Q: What kind of surface does this nanobody cover on its target, a DsbA family protein from Streptomyces? These are the two chains.
Target sequence: MDNDSGPRAVLETWFDLQCSDCHTAQGDVDALRERYGDSLEIRLRHFPLPKHKYAYAAAQAAEEAYAQGGGEGYVRELLARTAELGERGETLLVELARESGLDADEVESALFDGRHLLAVDADQAEGKALGITGTPTYVIGGQRLDGGKSQEGLRERIGELVDAADGS
Starting binder sequence: QVQLVESGGGLVQAGGSLRLSCAASGFDDDDYKYAWYRQAPGKEREWVAAIDNSGSRTKYADSVKGRFTISRDNAKNTVYLQMNSLKPEDTAVYYCYVFEYQGYWGQGTQVTVSA

The predicted pose of the binder on its target:
């Protein structure tokens, strides 16, 4: 029986949504979500890299998708299409919202009116202050784990940190 | 190097008007959007108005609708905020924000509306 009285461990996934390595990382994130269920909260943090023309817009679209309750599915599908995002830009972001059953007109409005700009900028600034320089990057329990290394080693390391936090 | 230069702020009595300008330079292409934000003393920065790359679509915060007008002159790479019927609660530092593939803030220009 799970003990719900202790604090929930939080894994922050610092992603650029035009980054193909972040798509690869999603497999590890899904495995961790399945393994730990409610004892691990997984939170997307935006770190759009300047070299990716549409990562900033994608972060804003993702925030709107989360506001509509479909953010996890939207981000998963978007990460599977990073090359297409590079070619089609905001057209893909809006089309994907429609394909995902979201209010695509509202996503288009969010990309236009900047309603999520401050949230994305705040994430990016915090990531820089934490010393993040690339994506994917993970933060849990105050520790930064660079992505792109061994995926099995990453799952084990995160599991150790979740188990340590859970026993407090 | 992206540069944003705001101007047009100042002290004005309630009911008066000001026109803010934000001149932008250093972008690689023309597909960018402008927004104005403001920050009153002791408050969070808040969105005021936005205009798309062509200038054909505009949107306003409810608190300024009917009083403020955003416009742009693409030949000059400049966005404007015409502020009419100013109220003391409009007192704030006004920031130009330009976004394309990343966002850029201006330094801000002070608007003070006296009763």

A: It covers a mostly helical surface that is both greasy and charged. The target's Leu111, Phe112, Leu117 and Leu118 supply the nonpolar part, with acidic Glu90, Glu106, Glu108, Asp113 and Asp121 around them and basic Lys53 and Arg115 in nearby loops. The starting binder reaches it with all three CDRs and some framework residues: Lys33 and Arg57 form salt bridges with Glu90 and Glu108, Lys59 pairs with Asp113, and Phe99 rests on Leu117. Numbering is sequential along each chain, not an antibody scheme. No experiment stands behind any of this: structures and binding effects alike are computed. "The reference" means the best design so far.

Q: Evaluate how Ser56Gly affects this binder compared with the reference. Ser56 sits in CDR2 and has no lasting contact with the target.

A: It probably matches the reference, which stays as it is. Gly56 makes no lasting contact either. The likely reason is simple: a small side chain that isn't used at the interface can be removed at little cost.

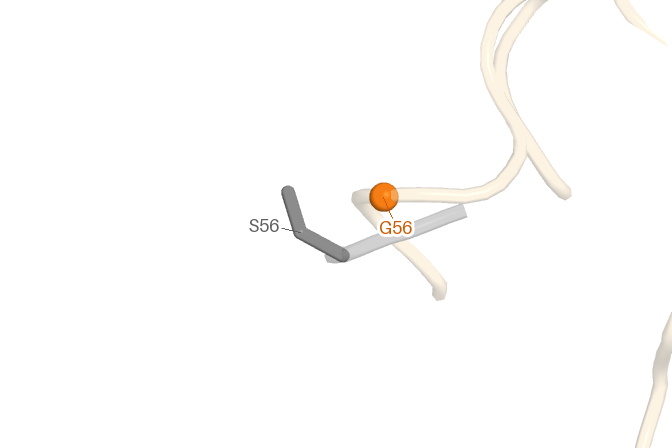
Ser56Gly in CDR2, old side chain in gray and new residue in orange, with no target residue (blue) close enough to be drawn. Throughout, dashed lines are the polar contacts of just the one model drawn; the text follows the consensus of the predictions, so the two can differ.

Q: Would ordering Tyr97Lys give me a better binder than I have now? Tyr97, in CDR3, hydrogen-bonds to the target's Tyr56 and Asp121 and lies against Leu117.

A: No, an equivalent binder is predicted, so the reference is unchanged. Lys97 keeps the hydrogen bond to Tyr56 and the contact with Leu117, and now forms a salt bridge with Asp121. The new charge pair plausibly makes up for the lost aromatic ring.

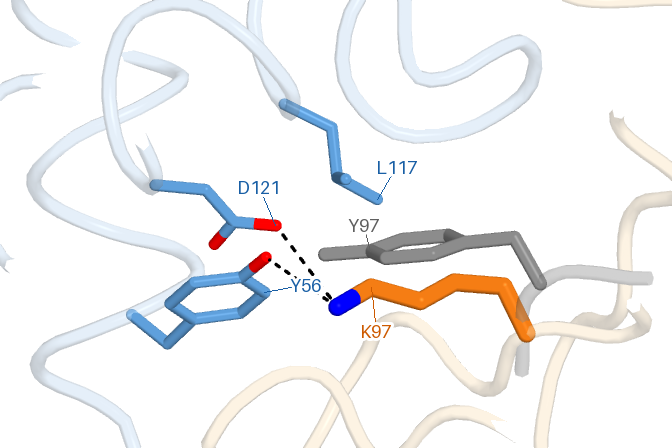
Tyr97Lys beside the target's Tyr56, Leu117 and Asp121.

Q: Tell me plainly whether Lys33Arg/Gly103Val helps or harms the binder's binding. Lys33, in CDR1, pairs with the target's Glu90 and rests on Phe112. Gly103, in CDR3, has only a slight contact with Tyr56.

A: Helps, by prediction, and this double mutant becomes the reference. Arg33 keeps both contacts, and its side chain adds a hydrogen bond to the backbone of Leu111. Val103 now lies against Tyr56 and Leu117. Arginine can bond to more partners than lysine, and valine offers a nonpolar surface that glycine lacks; either could be responsible, and the pair doesn't separate them.

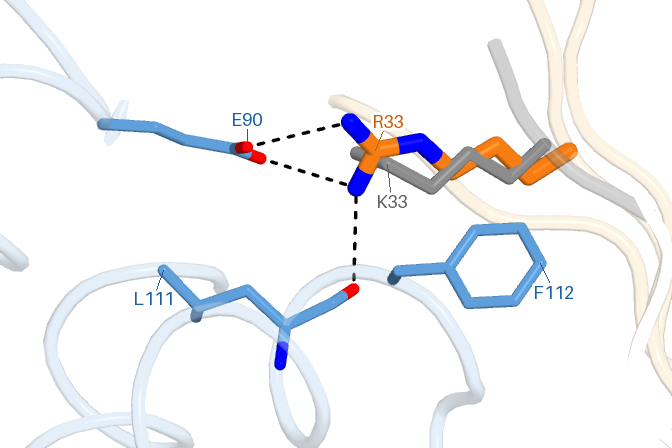
Lys33Arg beside the target's Glu90, Leu111 and Phe112.

Q: Say what Tyr97Met does to the interaction with the target. In the current reference, Tyr97 touches only Leu117.

A: It tightens the interaction in the model, and the mutant becomes the reference. Met97 still covers Leu117, while the binder's Trp105 gains contact with Leu118 and a hydrogen bond to Asp121. A flexible, nonpolar side chain probably suits this leucine-rich patch.

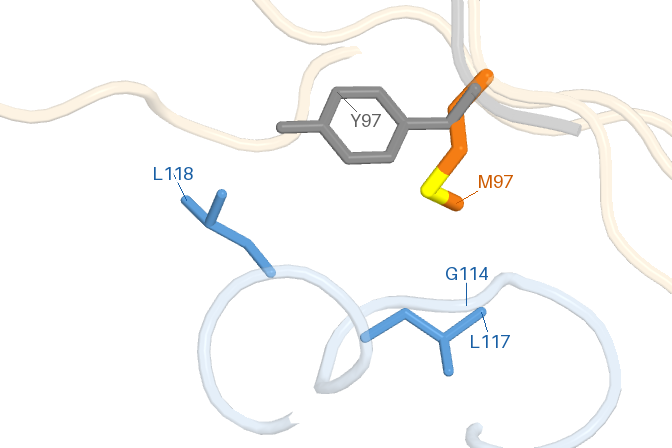
Tyr97Met near the target's Gly114, Leu117 and Leu118.

Q: Evaluate how Thr58Ile affects this binder compared with the reference. Thr58 is in CDR2 and only grazes the target's Phe112.

A: It probably underperforms the reference by a wide margin, so it is dropped. Ile58 grazes Phe112 just as threonine did. The losses lie elsewhere: Tyr37 gives up a hydrogen bond to the backbone of Arg115, Trp47 its contact with Arg115, and Phe99 its contact with Phe112. The local contacts don't explain so large a drop; swapping a polar side chain for a greasy one may disturb the binder itself.

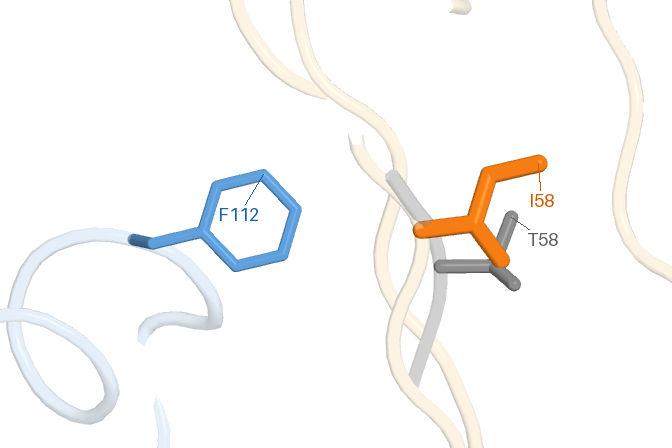
Thr58Ile beside the target's Phe112.

Q: Would ordering Ala50Phe/Arg57Leu give me a better binder than I have now? Both residues are in CDR2. Ala50 sits against the target's Asp113; Arg57 pairs with Glu108 and rests on Phe112.

A: No, a much worse binder is expected, and the reference stands. Phe50 still meets Asp113, but Leu57 has no lasting contact with the target. Leucine has no charge to offer Glu108, which probably hurts, though the bulky Phe50 may share the blame.

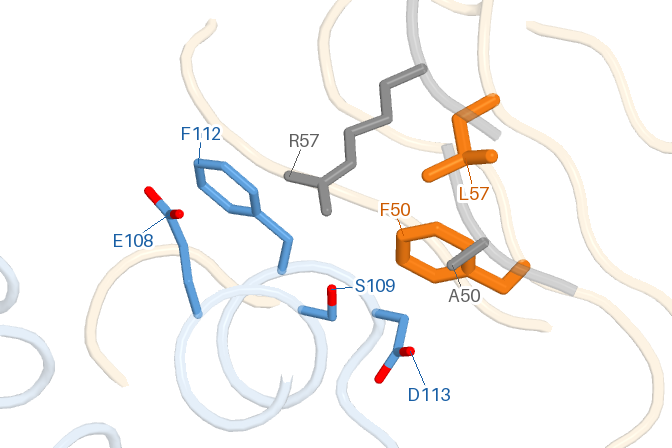
Ala50Phe/Arg57Leu near the target's Glu108, Ser109, Phe112 and Asp113.

Q: Tell me plainly whether Tyr101Phe/Val103Gly helps or harms the binder's binding. Both are in CDR3. Tyr101 touches the target's Lys53 and Tyr54; Val103 touches Tyr56 and Leu117.

A: Harms, by prediction, and the reference is kept. Phe101 holds on to Lys53 but not Tyr54, and Gly103 has only slight contact with Leu117 and Asp121. Trp47 also loses its hydrogen bond to the backbone of Asp113. Glycine has no side chain to cover the nonpolar surface, a likely cost, but the two mutations can't be told apart here.

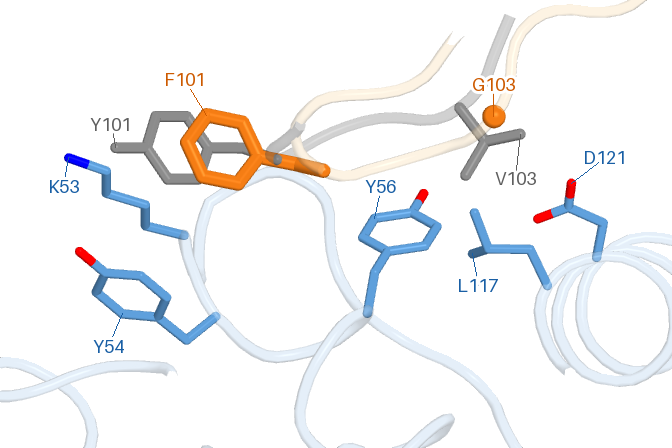
Tyr101Phe/Val103Gly near the target's Lys53, Tyr54, Tyr56, Leu117 and Asp121.

Q: Say what Phe99Tyr/Gln102Arg does to the interaction with the target. Phe99, in CDR3, lies against Phe112, Asp113, Gly114 and Leu117. Its neighbor Gln102 just brushes Pro50 and Tyr56.

A: It loosens the interaction badly, the model says, and the reference stays. Tyr99 moves to Tyr56 and Leu117 and hydrogen-bonds to the backbone of Ala57, leaving Phe112, Asp113 and Gly114. Arg102 makes fuller contact with Pro50 and Tyr56. Tyrosine's polar hydroxyl may fit poorly in a greasy patch, but this pair alone can't show which mutation does the damage.

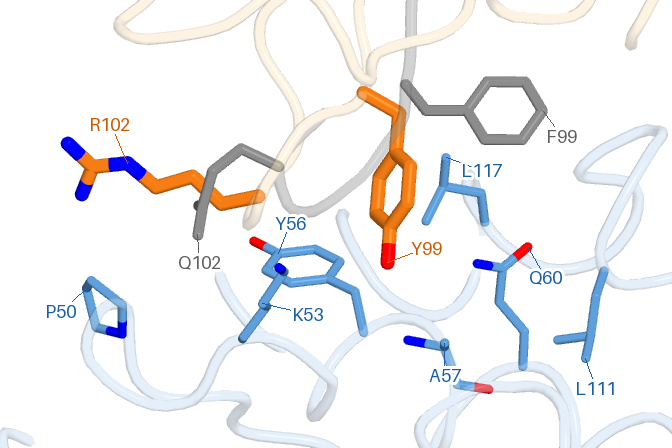
Phe99Tyr/Gln102Arg near the target's Pro50, Tyr56, Ala57 and Leu117.

Q: Evaluate how Lys59Gln/Tyr101Trp affects this binder compared with the reference. Lys59, in CDR2, pairs with the target's Glu106 and Asp113, hydrogen-bonds to Ser109 and rests on Phe112, though it sits near the like-charged Arg115. Tyr101 touches Lys53 and Tyr54.

A: It probably underperforms the reference, and by a lot, so nothing is carried forward. Gln59 keeps Ser109 and Phe112 but loses both salt bridges; Trp101 keeps only Lys53. Losing a positive charge beside two acids is the likelier reason, with the tryptophan's share unknown.

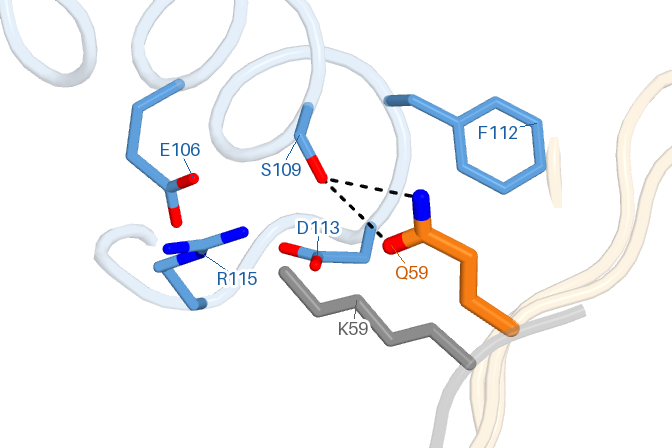
Lys59Gln near the target's Glu106, Ser109, Phe112, Asp113 and Arg115.

Q: Would ordering Ala50Gly/Arg57Lys give me a better binder than I have now? Ala50 sits against Asp113; Arg57 pairs with Glu108 and rests on Phe112.

A: Yes, a better binder is predicted, and it becomes the reference. Lys57 keeps both of arginine's contacts, while Gly50 only skims Phe112 and Asp113. Tyr37 gains a hydrogen bond to the backbone of Leu118. Keeping the positive charge at 57 fits the result, and the smaller residue at 50 may allow a closer fit, but neither mutation can claim the gain alone.

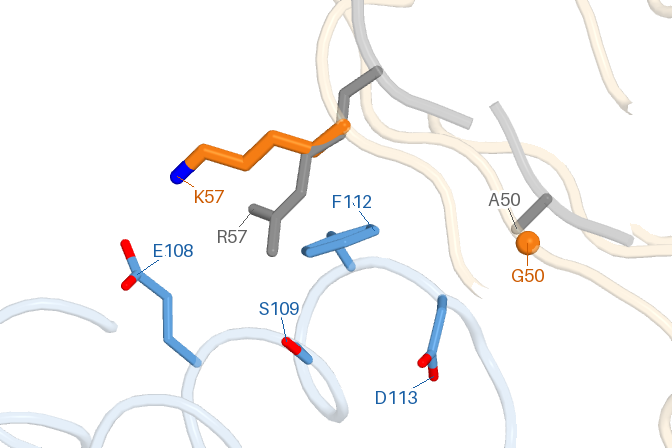
Ala50Gly/Arg57Lys near the target's Glu108, Ser109, Phe112 and Asp113.

Q: Tell me plainly whether Tyr34Phe/Asp52Leu helps or harms the binder's binding. Tyr34, in CDR1, only grazes Phe112; Asp52, in CDR2, rests on it.

A: Harms, and severely, according to the predictions; the reference remains. Phe34 loses its slight contact, while Leu52 still rests on Phe112. Arg33 no longer touches Phe112, and Tyr37 loses its hydrogen bonds to the backbones of Arg115 and Leu118. The contacts at the mutated positions don't account for the size of the loss.

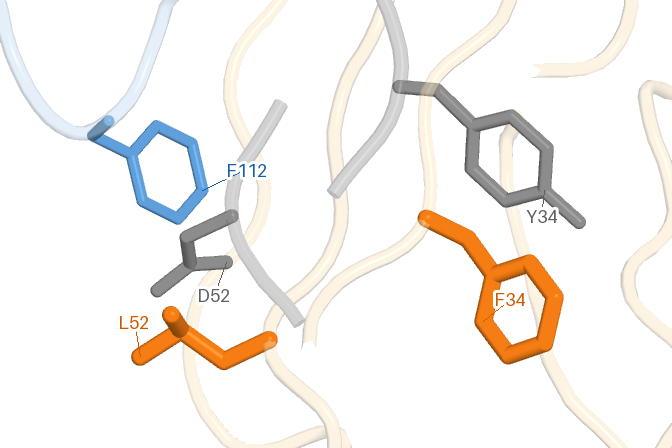
Tyr34Phe/Asp52Leu beside the target's Phe112.

Q: Say what Arg33Thr/Val103Ile does to the interaction with the target. Arg33 pairs with Glu90, hydrogen-bonds to the backbone of Leu111 and rests on Phe112. Val103 touches Tyr56, Leu117 and Asp121.

A: It loosens the interaction, by prediction, and is set aside. Thr33 keeps only faint contact with Phe112, Asp113 and Gly114, and Ile103 loses Tyr56. Lys57 also loses its salt bridge with Glu108. Threonine is short and uncharged, so it can't replace arginine's pairing with Glu90, the probable main cost, though isoleucine may contribute.

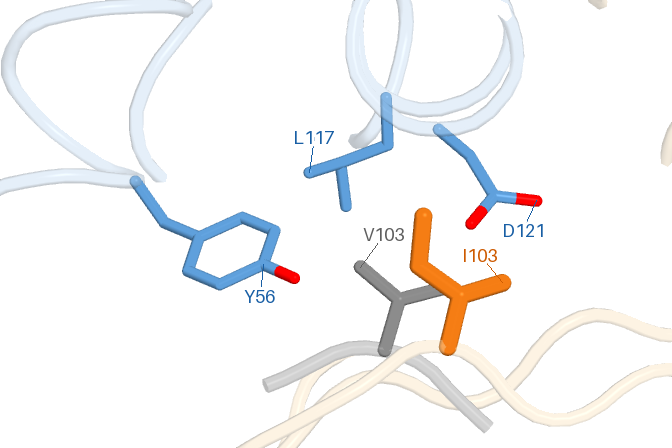
Val103Ile near the target's Tyr56, Leu117 and Asp121.

Q: Evaluate how Tyr34Ile/Lys59Leu affects this binder compared with the reference. Tyr34 grazes Phe112; Lys59 now lies against Ser109, Phe112 and Asp113.

A: It probably falls far short of the reference, which is retained. Ile34 touches nothing lastingly, and Leu59 keeps Phe112 and Asp113 but not Ser109. Tyr37 again loses its hydrogen bonds to the backbones of Arg115 and Leu118. Leucine removes a positive charge from an acidic neighborhood, a plausible cause that the paired mutation leaves unproven.

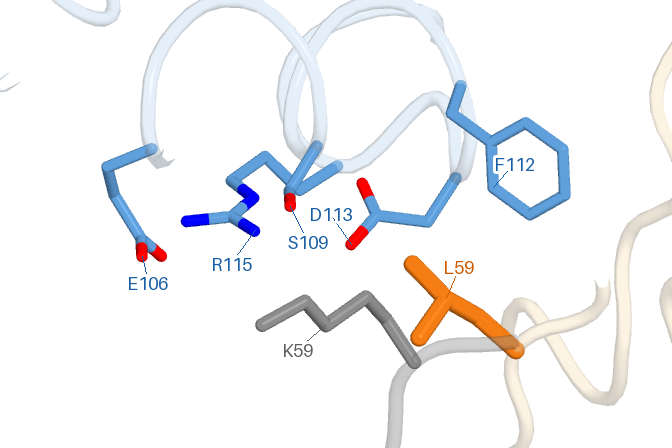
Lys59Leu near the target's Glu106, Ser109, Phe112, Asp113 and Arg115.

Q: Would ordering Phe99Tyr by itself give me a better binder than I have now? Phe99 lies against Phe112, Gly114 and Leu117.

A: No, a much worse binder is predicted, and the reference doesn't change. Tyr99 keeps Leu117 but loses Phe112 and Gly114. With no second mutation to blame, the added hydroxyl is the only chemical difference, and it probably sits badly against this nonpolar surface.

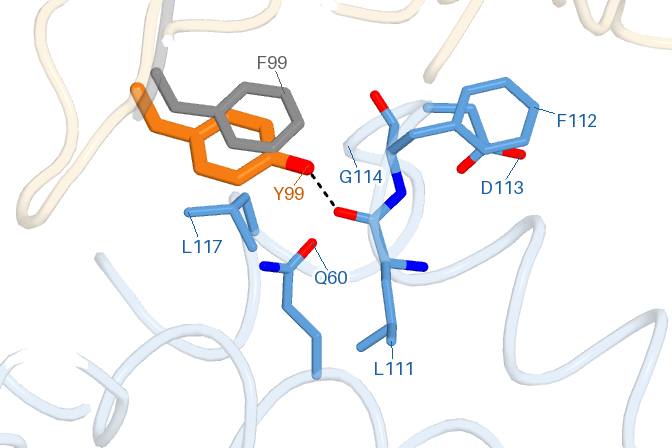
Phe99Tyr near the target's Phe112, Gly114 and Leu117.

Q: Tell me plainly whether Gly50Ala/Ser54Leu helps or harms the binder's binding. Gly50 only skims Phe112 and Asp113, and Ser54, also in CDR2, has no lasting contact.

A: Harms, with a large predicted loss, so the reference holds. Ala50 now rests on Phe112, and Leu54 still touches nothing lastingly. Lys59 even gains a salt bridge with Asp113, but Tyr37 loses its hydrogen bonds to the backbones of Arg115 and Leu118. Even a small side chain at 50 may crowd the fit; the part played by leucine can't be separated.

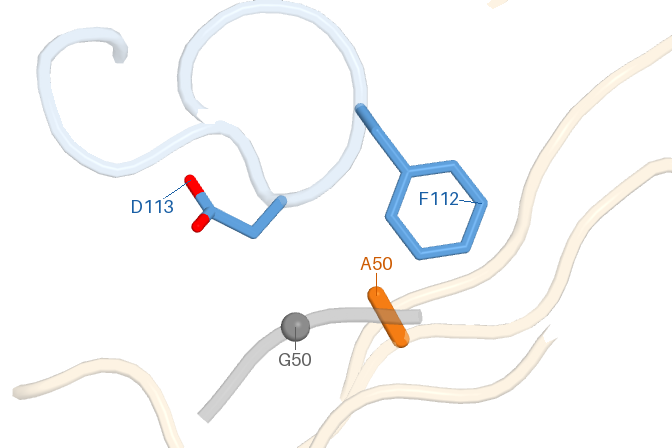
Gly50Ala near the target's Phe112 and Asp113.

Q: Say what Lys57Arg/Val103Pro does to the interaction with the target. Lys57 pairs with Glu108 and rests on Phe112; Val103 touches Tyr56, Leu117 and Asp121.

A: It loosens the interaction in the model, and the reference is kept. Arg57 preserves both of lysine's contacts. Pro103 keeps Tyr56 and Leu117 but loses Asp121, and Tyr37 drops the same two backbone hydrogen bonds. Rigid proline may reshape the CDR3 loop, though the arginine isn't ruled out.

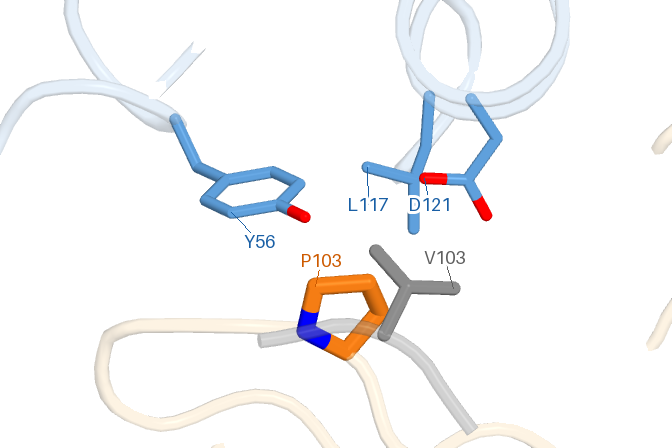
Val103Pro near the target's Tyr56, Leu117 and Asp121.

Q: Evaluate how Gly50Val/Phe99Tyr affects this binder compared with the reference. Gly50 skims Phe112 and Asp113; Phe99 lies against Phe112, Gly114 and Leu117.

A: It probably does far worse than the reference, which stays. Val50 rests on Phe112, but Tyr99 leaves all three of phenylalanine's partners for a hydrogen bond to Gln60. Tyr37 loses its hydrogen bonds to the backbones of Gly114, Arg115 and Leu118. Phe99Tyr alone already predicts a large loss, so valine's own effect stays unclear.

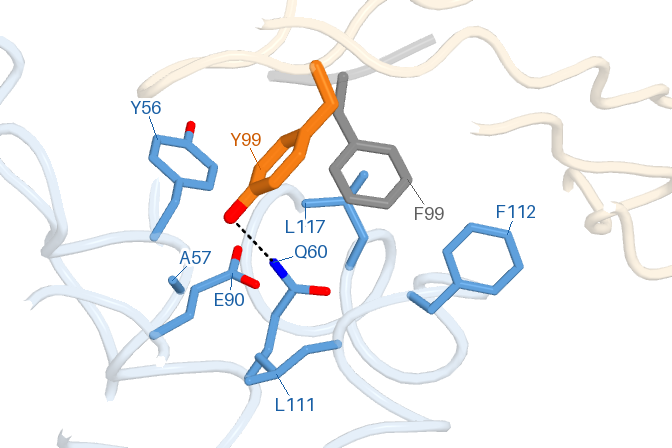
Phe99Tyr near the target's Gln60, Phe112 and Leu117.

Q: Would ordering Asp52Gln give me a better binder than I have now? Asp52 rests on the target's Phe112.

A: No, a worse binder is predicted, and the reference is unchanged. Gln52 still rests on Phe112, but Lys59 loses that residue and Met97 loses Gly114. The direct contact doesn't explain the drop; the loss of aspartate's negative charge may matter in some way the contacts don't show.

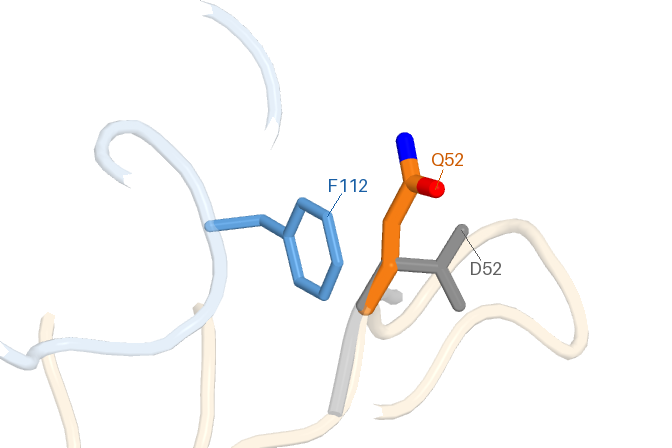
Asp52Gln beside the target's Phe112.

Q: Which design is the overall best, then?

A: It is the reference set by Ala50Gly/Arg57Lys. Relative to the start it carries Lys33Arg, Ala50Gly, Arg57Lys, Tyr97Met and Gly103Val. It is predicted to bind far better than the starting design, with a confidently modelled interface.
Final binder sequence: QVQLVESGGGLVQAGGSLRLSCAASGFDDDDYRYAWYRQAPGKEREWVAGIDNSGSKTKYADSVKGRFTISRDNAKNTVYLQMNSLKPEDTAVYYCMVFEYQVYWGQGTQVTVSA

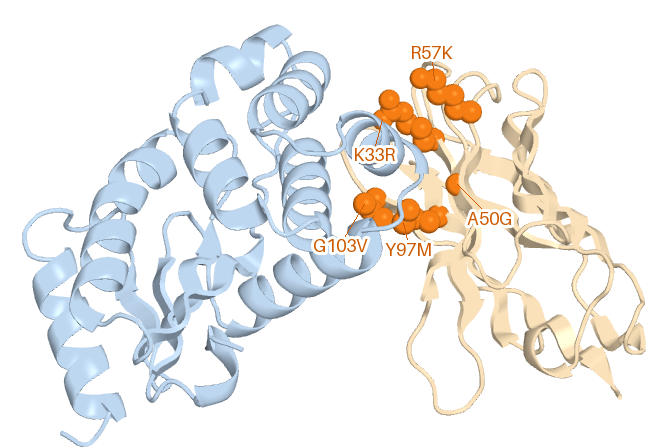
The whole final complex, with the target in pale blue, the binder in pale orange and the side chains that differ from the start as orange spheres.

Q: What does this target want from a binder?

A: The predictions favor positive charge facing its acids: arginine at 33 for Glu90, lysine at 57 for Glu108, and lysine at 59 near Glu106 and Asp113. Uncharged replacements at these positions all came with predicted losses, though always alongside a second mutation.

For the greasy patch, they favor phenylalanine at 99, and here the evidence is cleanest: tyrosine fails even alone. Methionine at 97 beats tyrosine, also on its own. Valine at 103 looks better than glycine, isoleucine or proline, but only in paired mutants.

In CDR2, keep glycine at 50, where every larger residue tried belonged to a losing pair. Keep threonine at 58 and aspartate at 52 too, even though the contacts don't say why. Position 56 tolerates serine or glycine. Tyr37, Trp47 and Trp105 also hold the modelled interface, and were never varied. Above all, avoid removing positive charge near the acids, adding polarity at 99, or adding bulk at 50.